# Recognition of a bacterial toxin by a helical minibinder

The target was a bacterial cytotoxic translational repressor, the toxin of a toxin-antitoxin stability system. Its binding site spanned two helices and the adjoining strands, a hydrophobic surface bordered by charged side chains.

Target sequence: MSQGNPPYAVVLTRAAARGLSKLPKKDLERILAKAQGLEDNPRPRGVEKLTDRGERYRIRSGDYRIVYLIDDEERLVEIETIGNRRDVYRE

Starting binder sequence: QRFNLNGLGGNASPPELVEVLKDVVKIMEKLLKAGNKKLFEFMVRIFRFDERRIRRKPKKLPPKERKKVKKELKELVKKKDELIKEANQ

Predicted structure:
């Protein structure tokens, strides 16, 4: 999708908003900057595809992970969770 | 439900909307204090909150709880709007 397509719209789930609200200020800025980049490139270098169904992806930033879905037809990115690697309850 | 097409407040009940708004206000305050206008504006853009949902009475709550929720929502919406105004100065 490199040929002048419109940017993706990014939306948050309630779980992702909670994850963001808990971050220290410096981590929040870094994580949000990564999420902002998904508007222009929803599959950045180093992204991991997580599912055999749909378009579910994970990117890492420091001790945190951003898990999200891509809908290329609607040009949407939905951020499912933002959490520390120590949060083993995220599945 | 595949995606939350109605933004953060989607199919949330009024008490859940209170919690969503609290989280959003915390994020916006941190970004404003950091002076990060670019990321603040990004957060506003991805926040797709239908204010009419915020103002709805919670029909399935006892009257005292409805008043509490309505008051909290009003205060949080006011604070959100003040943060947006401050960021645009």
């Amino acid at each position: 999708m490199s040929q002048g397509n419109p940017p993706y719209a990014v939306v948050l789930t309630r779980a992702a908003a909670r994850g963001l609200s808990k971050l220290p200020k410096k981590d929040l800025e870094r994580i949000l900057a990564k999420a902002q980049g998904l508007e222009d490139n929803p599959r950045p270098r180093g992204v991991e595809k997580l599912t055999d169904r749909g378009e579910r992806y994970r990117i890492r930033s420091g001790d945190y992970r951003i898990v999200y879905l891509i809908d290329d037809e609607e040009r949407l990115v939905e951020i499912e969770t933002i959490g520390n690697r120590r949060d083993v309850y995220r599945e | 439900q595949r995606f939350n097409l109605n933004g953060l407040g989607g199919n949330a009940s009024p008490p859940e909307l209170v919690e969503v708004l609290k989280d959003v206000v915390k994020i916006m305050e941190k970004l404003l204090k950091a002076g990060n206008k670019k990321l603040f504006e990004f957060m506003v853009r991805i926040f797709r909150f239908d204010e009419r949902r915020i103002r709805r009475k919670p029909k399935k709550l006892p009257p005292k709880e409805r008043k509490k929720v309505k008051k909290e929502l009003k205060e949080l919406v006011k604070k959100k709007d003040e943060l947006i105004k401050e960021a645009n100065q």

The 89-residue binder initially laid its first helix along target Arg14, Leu20, Ser21 and Leu28. Its second helix covered target Val10, Leu12 and Leu32, while its N-terminal loop reached target Glu78. All structures here were predicted, and all shifts in binding were computed from them rather than measured. Each variant was made from the best design so far, the incumbent, and compared with it.

## The two helices and their flanking loops

E16Y+I27V scored about level with the starting design. Binder Glu16 had formed a salt bridge with target Arg14, which tyrosine only grazed, but binder Glu19 took over the pairing and may have compensated. At binder position 27, valine kept isoleucine's contacts with target Leu20, Ser21 and Leu28. Neither change was retained.

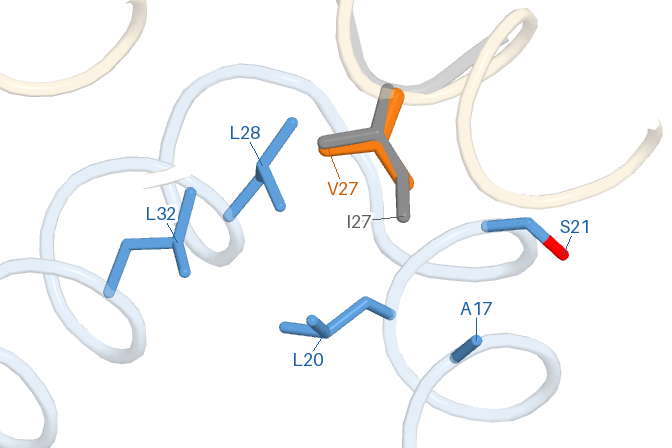
I27V is shown near target Leu20, Ser21 and Leu28, with the old side chain gray, the new one orange and target residues blue. These views use one predicted model apiece and draw its polar contacts as dashes; the text goes by what most predictions agree on, which may be fewer bonds.

With F3M+R45Y, predicted affinity was essentially unchanged. Binder Phe3 had rested against target Asp71 and Glu78, whereas methionine lay against target Leu76, joined by binder Leu5. Tyrosine could not reproduce the salt bridge from binder Arg45 to target Glu39. The new hydrophobic contacts may have offset that loss, or neither may have mattered much.

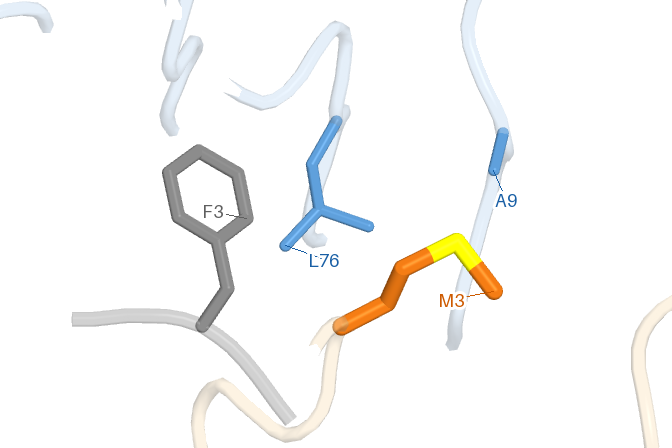
F3M is shown beside target Ala9 and Leu76, with the old binder overlaid on the new pose.

I27F+F42I brought a large predicted loss. The binder could no longer be placed reliably, so only the old contacts offered clues. Binder Ile27 had fitted against target Leu20, Ser21 and Leu28, while binder Phe42 had spanned target Val10, Leu32, Ala35, Gln36 and Glu39. A ring may have crowded the first site, or isoleucine may have underfilled the second.

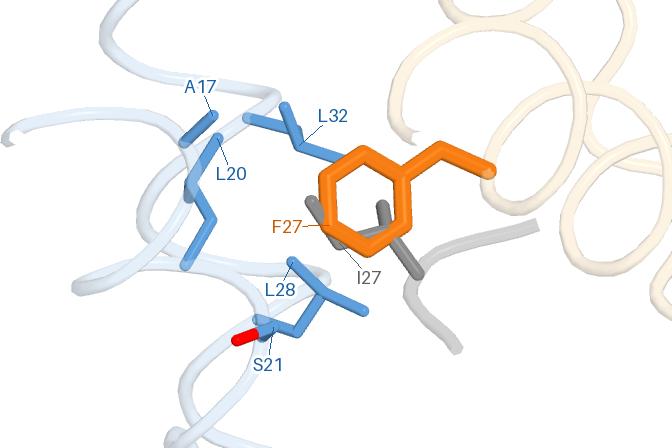
I27F is drawn among target Leu20, Ser21, Leu28 and Leu32.

The modelled interaction got weaker with I27Y+K30N. Binder Lys30 had hydrogen-bonded to the backbone of target Ser21 and Leu23 and leaned on target Leu28, but the shorter asparagine made no lasting contact. Binder Tyr27 took over the hydrogen bonds. Meanwhile the binder shifted, and its Val20 and Asp23 lost packing around target Arg14, Ala17 and Arg18. Despite new contacts elsewhere, accommodating the ring may have seated the helix less well.

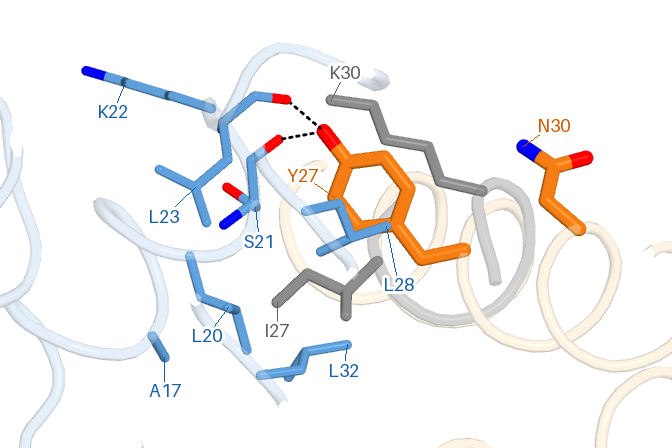
I27Y+K30N is shown with target Leu20, Ser21, Leu23 and Leu28.

F3M+A34R produced no clear predicted gain or loss, leaving the starting design as incumbent. Binder Met3 again met target Leu76. Binder Arg34 kept alanine's contact with target Lys25 and added a salt bridge to target Glu29. Such a pair at the rim competes with water, which could explain the lack of benefit.

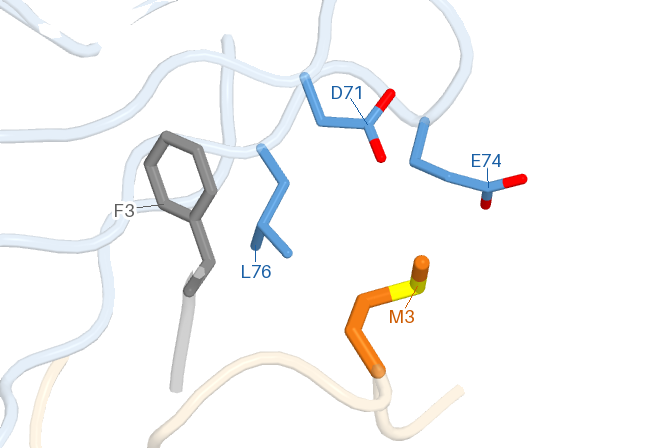
F3M appears near target Asp71, Glu74 and Leu76, with the old binder overlaid on the new pose.

## The target's strands and the surface around its Leu32

L5F+A12R scored far above the starting design and became the incumbent. Binder Leu5 had made no stable contact, but phenylalanine reached target Leu69. Binder Ala12 had only brushed target Arg14, whereas arginine formed a salt bridge with target Glu78. The binder also shifted, bringing its Phe49 onto target Ala9 and Leu76. Hydrophobic cover of the strands beside a complementary charge plausibly explained the gain, though neither change was tested alone.

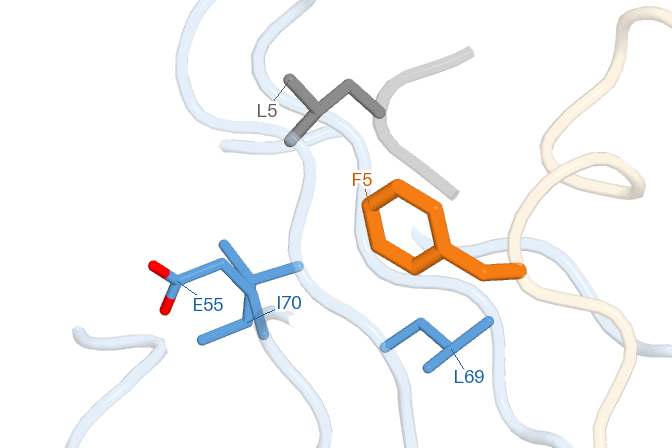
L5F is shown near target Glu55, Leu69 and Ile70, with the old binder overlaid on the new pose.

F3L+F5L left the modelled interaction about as strong as in this new incumbent. Binder Phe3 had by then only skimmed target Arg53, and its replacement found no regular partner. At binder position 5, leucine gave up target Leu69 for a glancing contact with target Leu76. Neither ring therefore seemed indispensable in this setting, although the incumbent kept both.

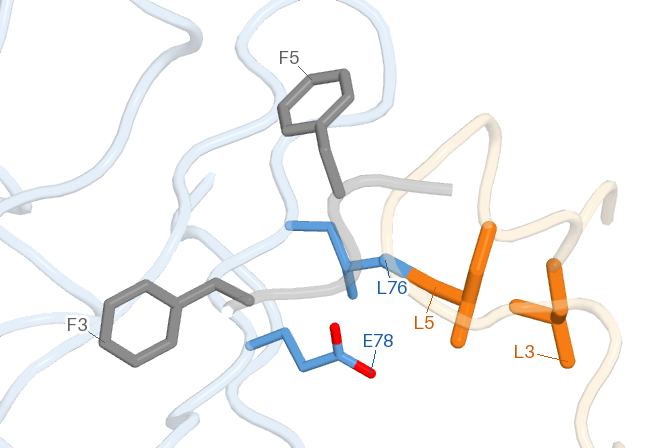
F3L+F5L is drawn with target Leu76 and Glu78, with the old binder overlaid on the new pose.

L31F+R45K also scored on a par with the incumbent. Binder Leu31 had touched target Leu32, and phenylalanine extended that contact to target Leu28 and Glu29. Lysine preserved binder Arg45's salt bridge to target Glu39. Binder Leu39, however, lost contact with target Ala33 and Gln36, suggesting that packing was merely redistributed.

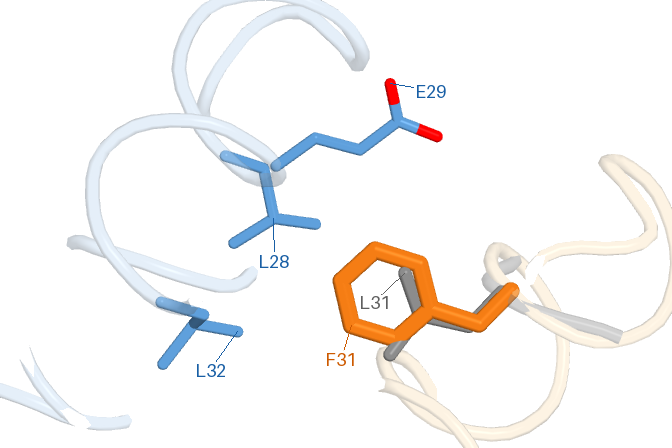
L31F is shown against target Leu28, Glu29 and Leu32.

L8I+L39P was expected to enhance affinity, and both changes were carried forward. Binder Leu8 had contacted target Leu69, Asp71 and Glu78, while isoleucine kept only the hydrophobic partner, Leu69. Binder Leu39 had spread across target Glu29, Leu32, Ala33 and Gln36, while proline met only Leu32.

Nearby, binder Leu31 and Phe42 regained contact with target Leu28 and Leu32, respectively, although binder Asn36 lost its hydrogen bond to target Glu29. Closer helix packing, or withdrawal of a nonpolar side chain from two acidic groups, could have accounted for the gain.

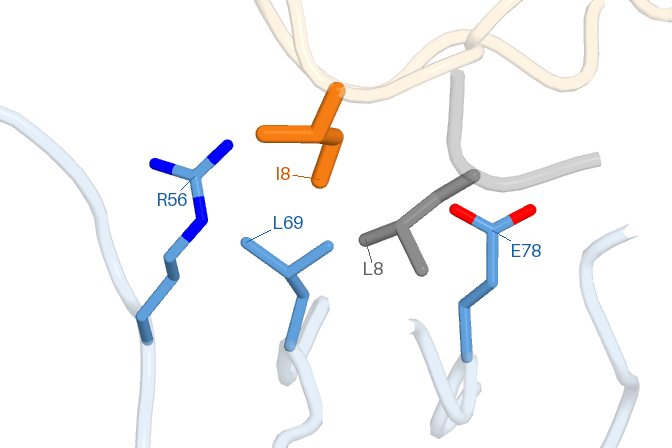
L8I appears with target Arg56, Leu69 and Glu78, with the old binder overlaid on the new pose.

## Along the binder's helical face

K38R+I46V made no appreciable difference to predicted binding. Arginine, like binder Lys38 before it, hardly reached target Gln36. Binder Ile46 had covered target Val10 and Leu12, and valine, one carbon smaller, retained only Leu12. The contact with Val10 was apparently dispensable.

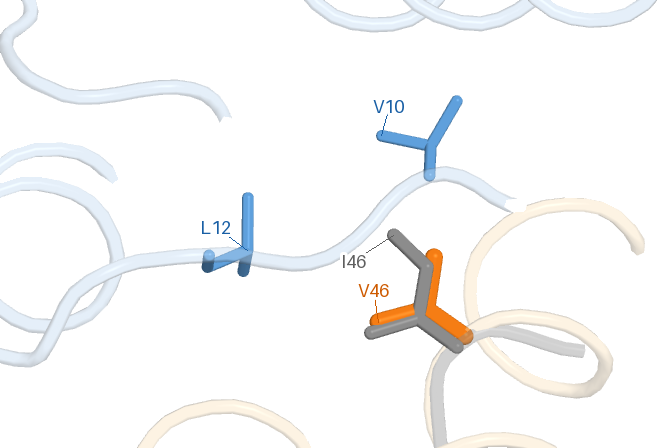
I46V is shown beside target Val10 and Leu12.

For I46V+K79Q, the modelled interface neither improved nor deteriorated. Binder Val46 again kept target Leu12 and lost Val10, while position 79, on the binder's third helix, had no persistent target contact with either side chain. This strengthened the inference that a smaller hydrophobic residue sufficed at position 46.

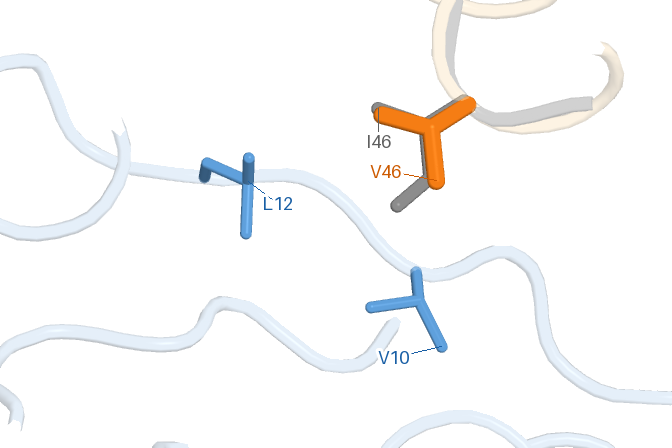
Target Val10 and Leu12 are drawn with this variant's I46V change.

K30R+P39L scored about the same as the incumbent. Arginine reproduced binder Lys30's hydrogen bonds to the backbone of target Ser21 and Leu23, consistent with a long, positive donor suiting the carbonyls at a helix end. Restoring binder Leu39 recovered its broad contacts around target Leu32, while binder Leu31 and Phe42 lost their regained ones. The two packing arrangements seemed roughly equivalent.

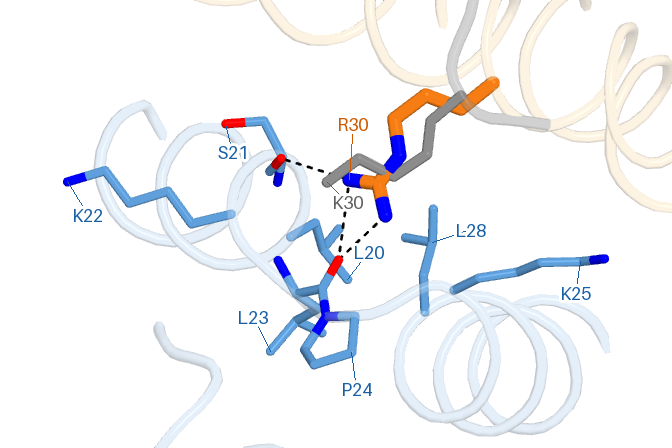
K30R is shown near target Ser21, Leu23, Lys25 and Leu28.

Predicted affinity held steady with D23S+P39L. Binder Asp23 had lain against target Ala17 and Ser21, and serine kept only Ala17. Binder Leu39 brought much the same exchange of contacts as before. Two neutral variants lacking proline hinted that L8I had mattered more in the earlier gain, although each carried a second change. The incumbent retained Pro39.

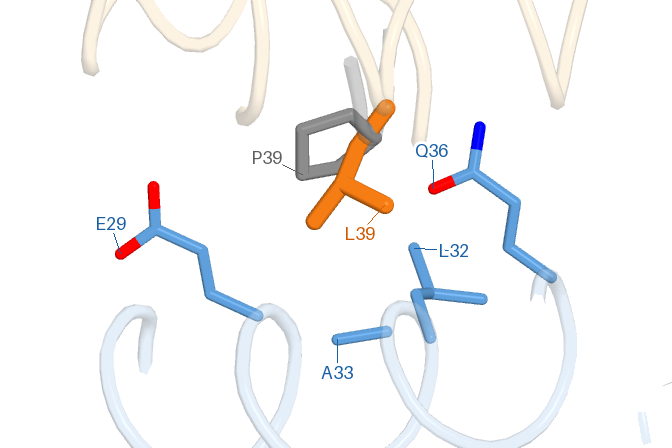
P39L is drawn with target Glu29, Leu32, Ala33 and Gln36.

## Hydrophobic contacts from the loop to the central patch

With F5L+R53M, the modelled interface deteriorated sharply. Binder Phe5 had rested on target Leu76 in this incumbent, and leucine held no contact there. Methionine lost binder Arg53's faint touch on target Val11, and the salt bridge from binder Arg12 to target Glu78 also disappeared. The ring may have braced the loop for that pairing. Yet F5L had been tolerated alongside F3L in the previous incumbent, so either its effect depended on the surrounding sequence or R53M contributed.

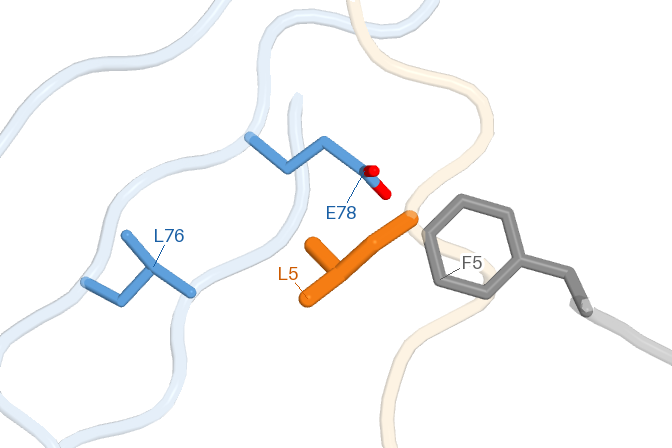
F5L is shown near target Leu76 and Glu78, with the old binder overlaid on the new pose.

F3M+I27S was expected to leave affinity much as it was. Methionine lost binder Phe3's contact with target Leu76, and serine only brushed target Leu20, Ser21 and Leu28, where binder Ile27 had sat. The contacts did not explain why this cost so little. The result did fit the view that position 27 tolerated shrinking more readily than enlargement.

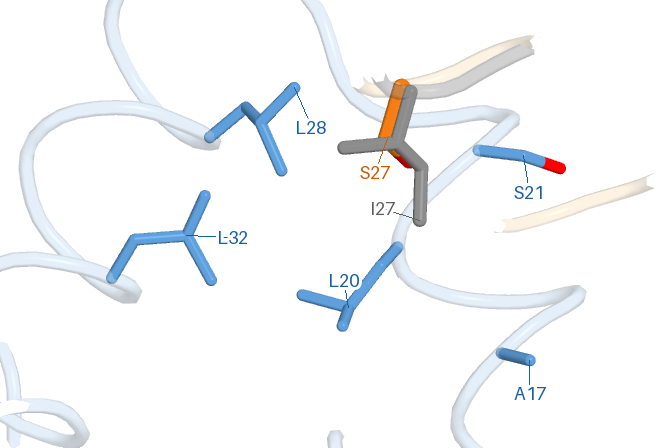
I27S appears among target Leu20, Ser21 and Leu28.

G10A+F49I scored close to the incumbent. Binder position 10 made no sustained contact as either glycine or alanine. Isoleucine preserved binder Phe49's packing against target Ala9 and Val11 but fell short of Leu76, suggesting that an aliphatic side chain could cover enough of this strand surface.

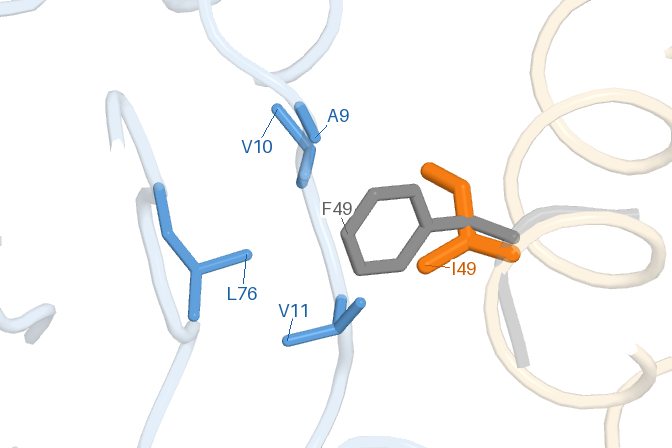
F49I is shown with target Ala9, Val10, Val11 and Leu76.

M43D+I46V was expected to reduce affinity greatly and was discarded. No dependable binding geometry emerged. Binder Met43 had lain against target Leu32, and binder Ile46 against target Val10 and Leu12. Since I46V had twice been tolerated, aspartate was the likelier cause: burying a carboxylate against hydrophobic residues strips away its water without supplying a partner.

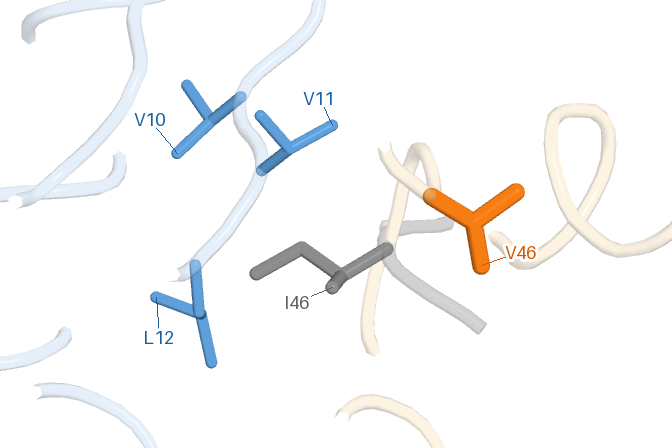
I46V is drawn beside target Val10, Val11 and Leu12, with the variant overlaid on the earlier design's pose.

## The interface as a whole

The best design carried L5F+L8I+A12R+L39P. It scored far above the start, and its interface was predicted with confidence.

Final binder sequence: QRFNFNGIGGNRSPPELVEVLKDVVKIMEKLLKAGNKKPFEFMVRIFRFDERRIRRKPKKLPPKERKKVKKELKELVKKKDELIKEANQ

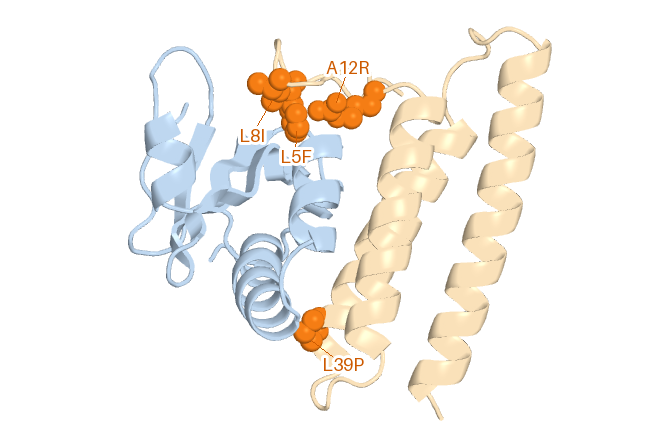
The final complex is shown with the target pale blue, the binder pale orange and side chains differing from the start as orange spheres.

The predictions favored a binder that covered both the target's helices and its strands. In the binder's loop, this meant Phe5 and Ile8 against target Leu76 and Leu69, with Arg12 paired to target Glu78. At the center, it meant hydrophobic side chains at binder positions 31, 42, 43, 46 and 49, covering target Leu28, Leu32 and the stretch from Ala9 to Leu12. Binder Phe42 and Met43 appeared worth preserving, whereas positions 31, 46 and 49 accepted other nonpolar residues, and position 39 took proline or leucine.

At binder position 30, the predictions favored lysine or arginine reaching the backbone of target Ser21 and Leu23. Salt bridges to target Glu29 and Glu39 seemed to matter little. The features to avoid, each inferred from paired changes, were an aromatic ring at binder position 27, a negative charge at 43, and loop changes that released the binder's Arg12 from target Glu78.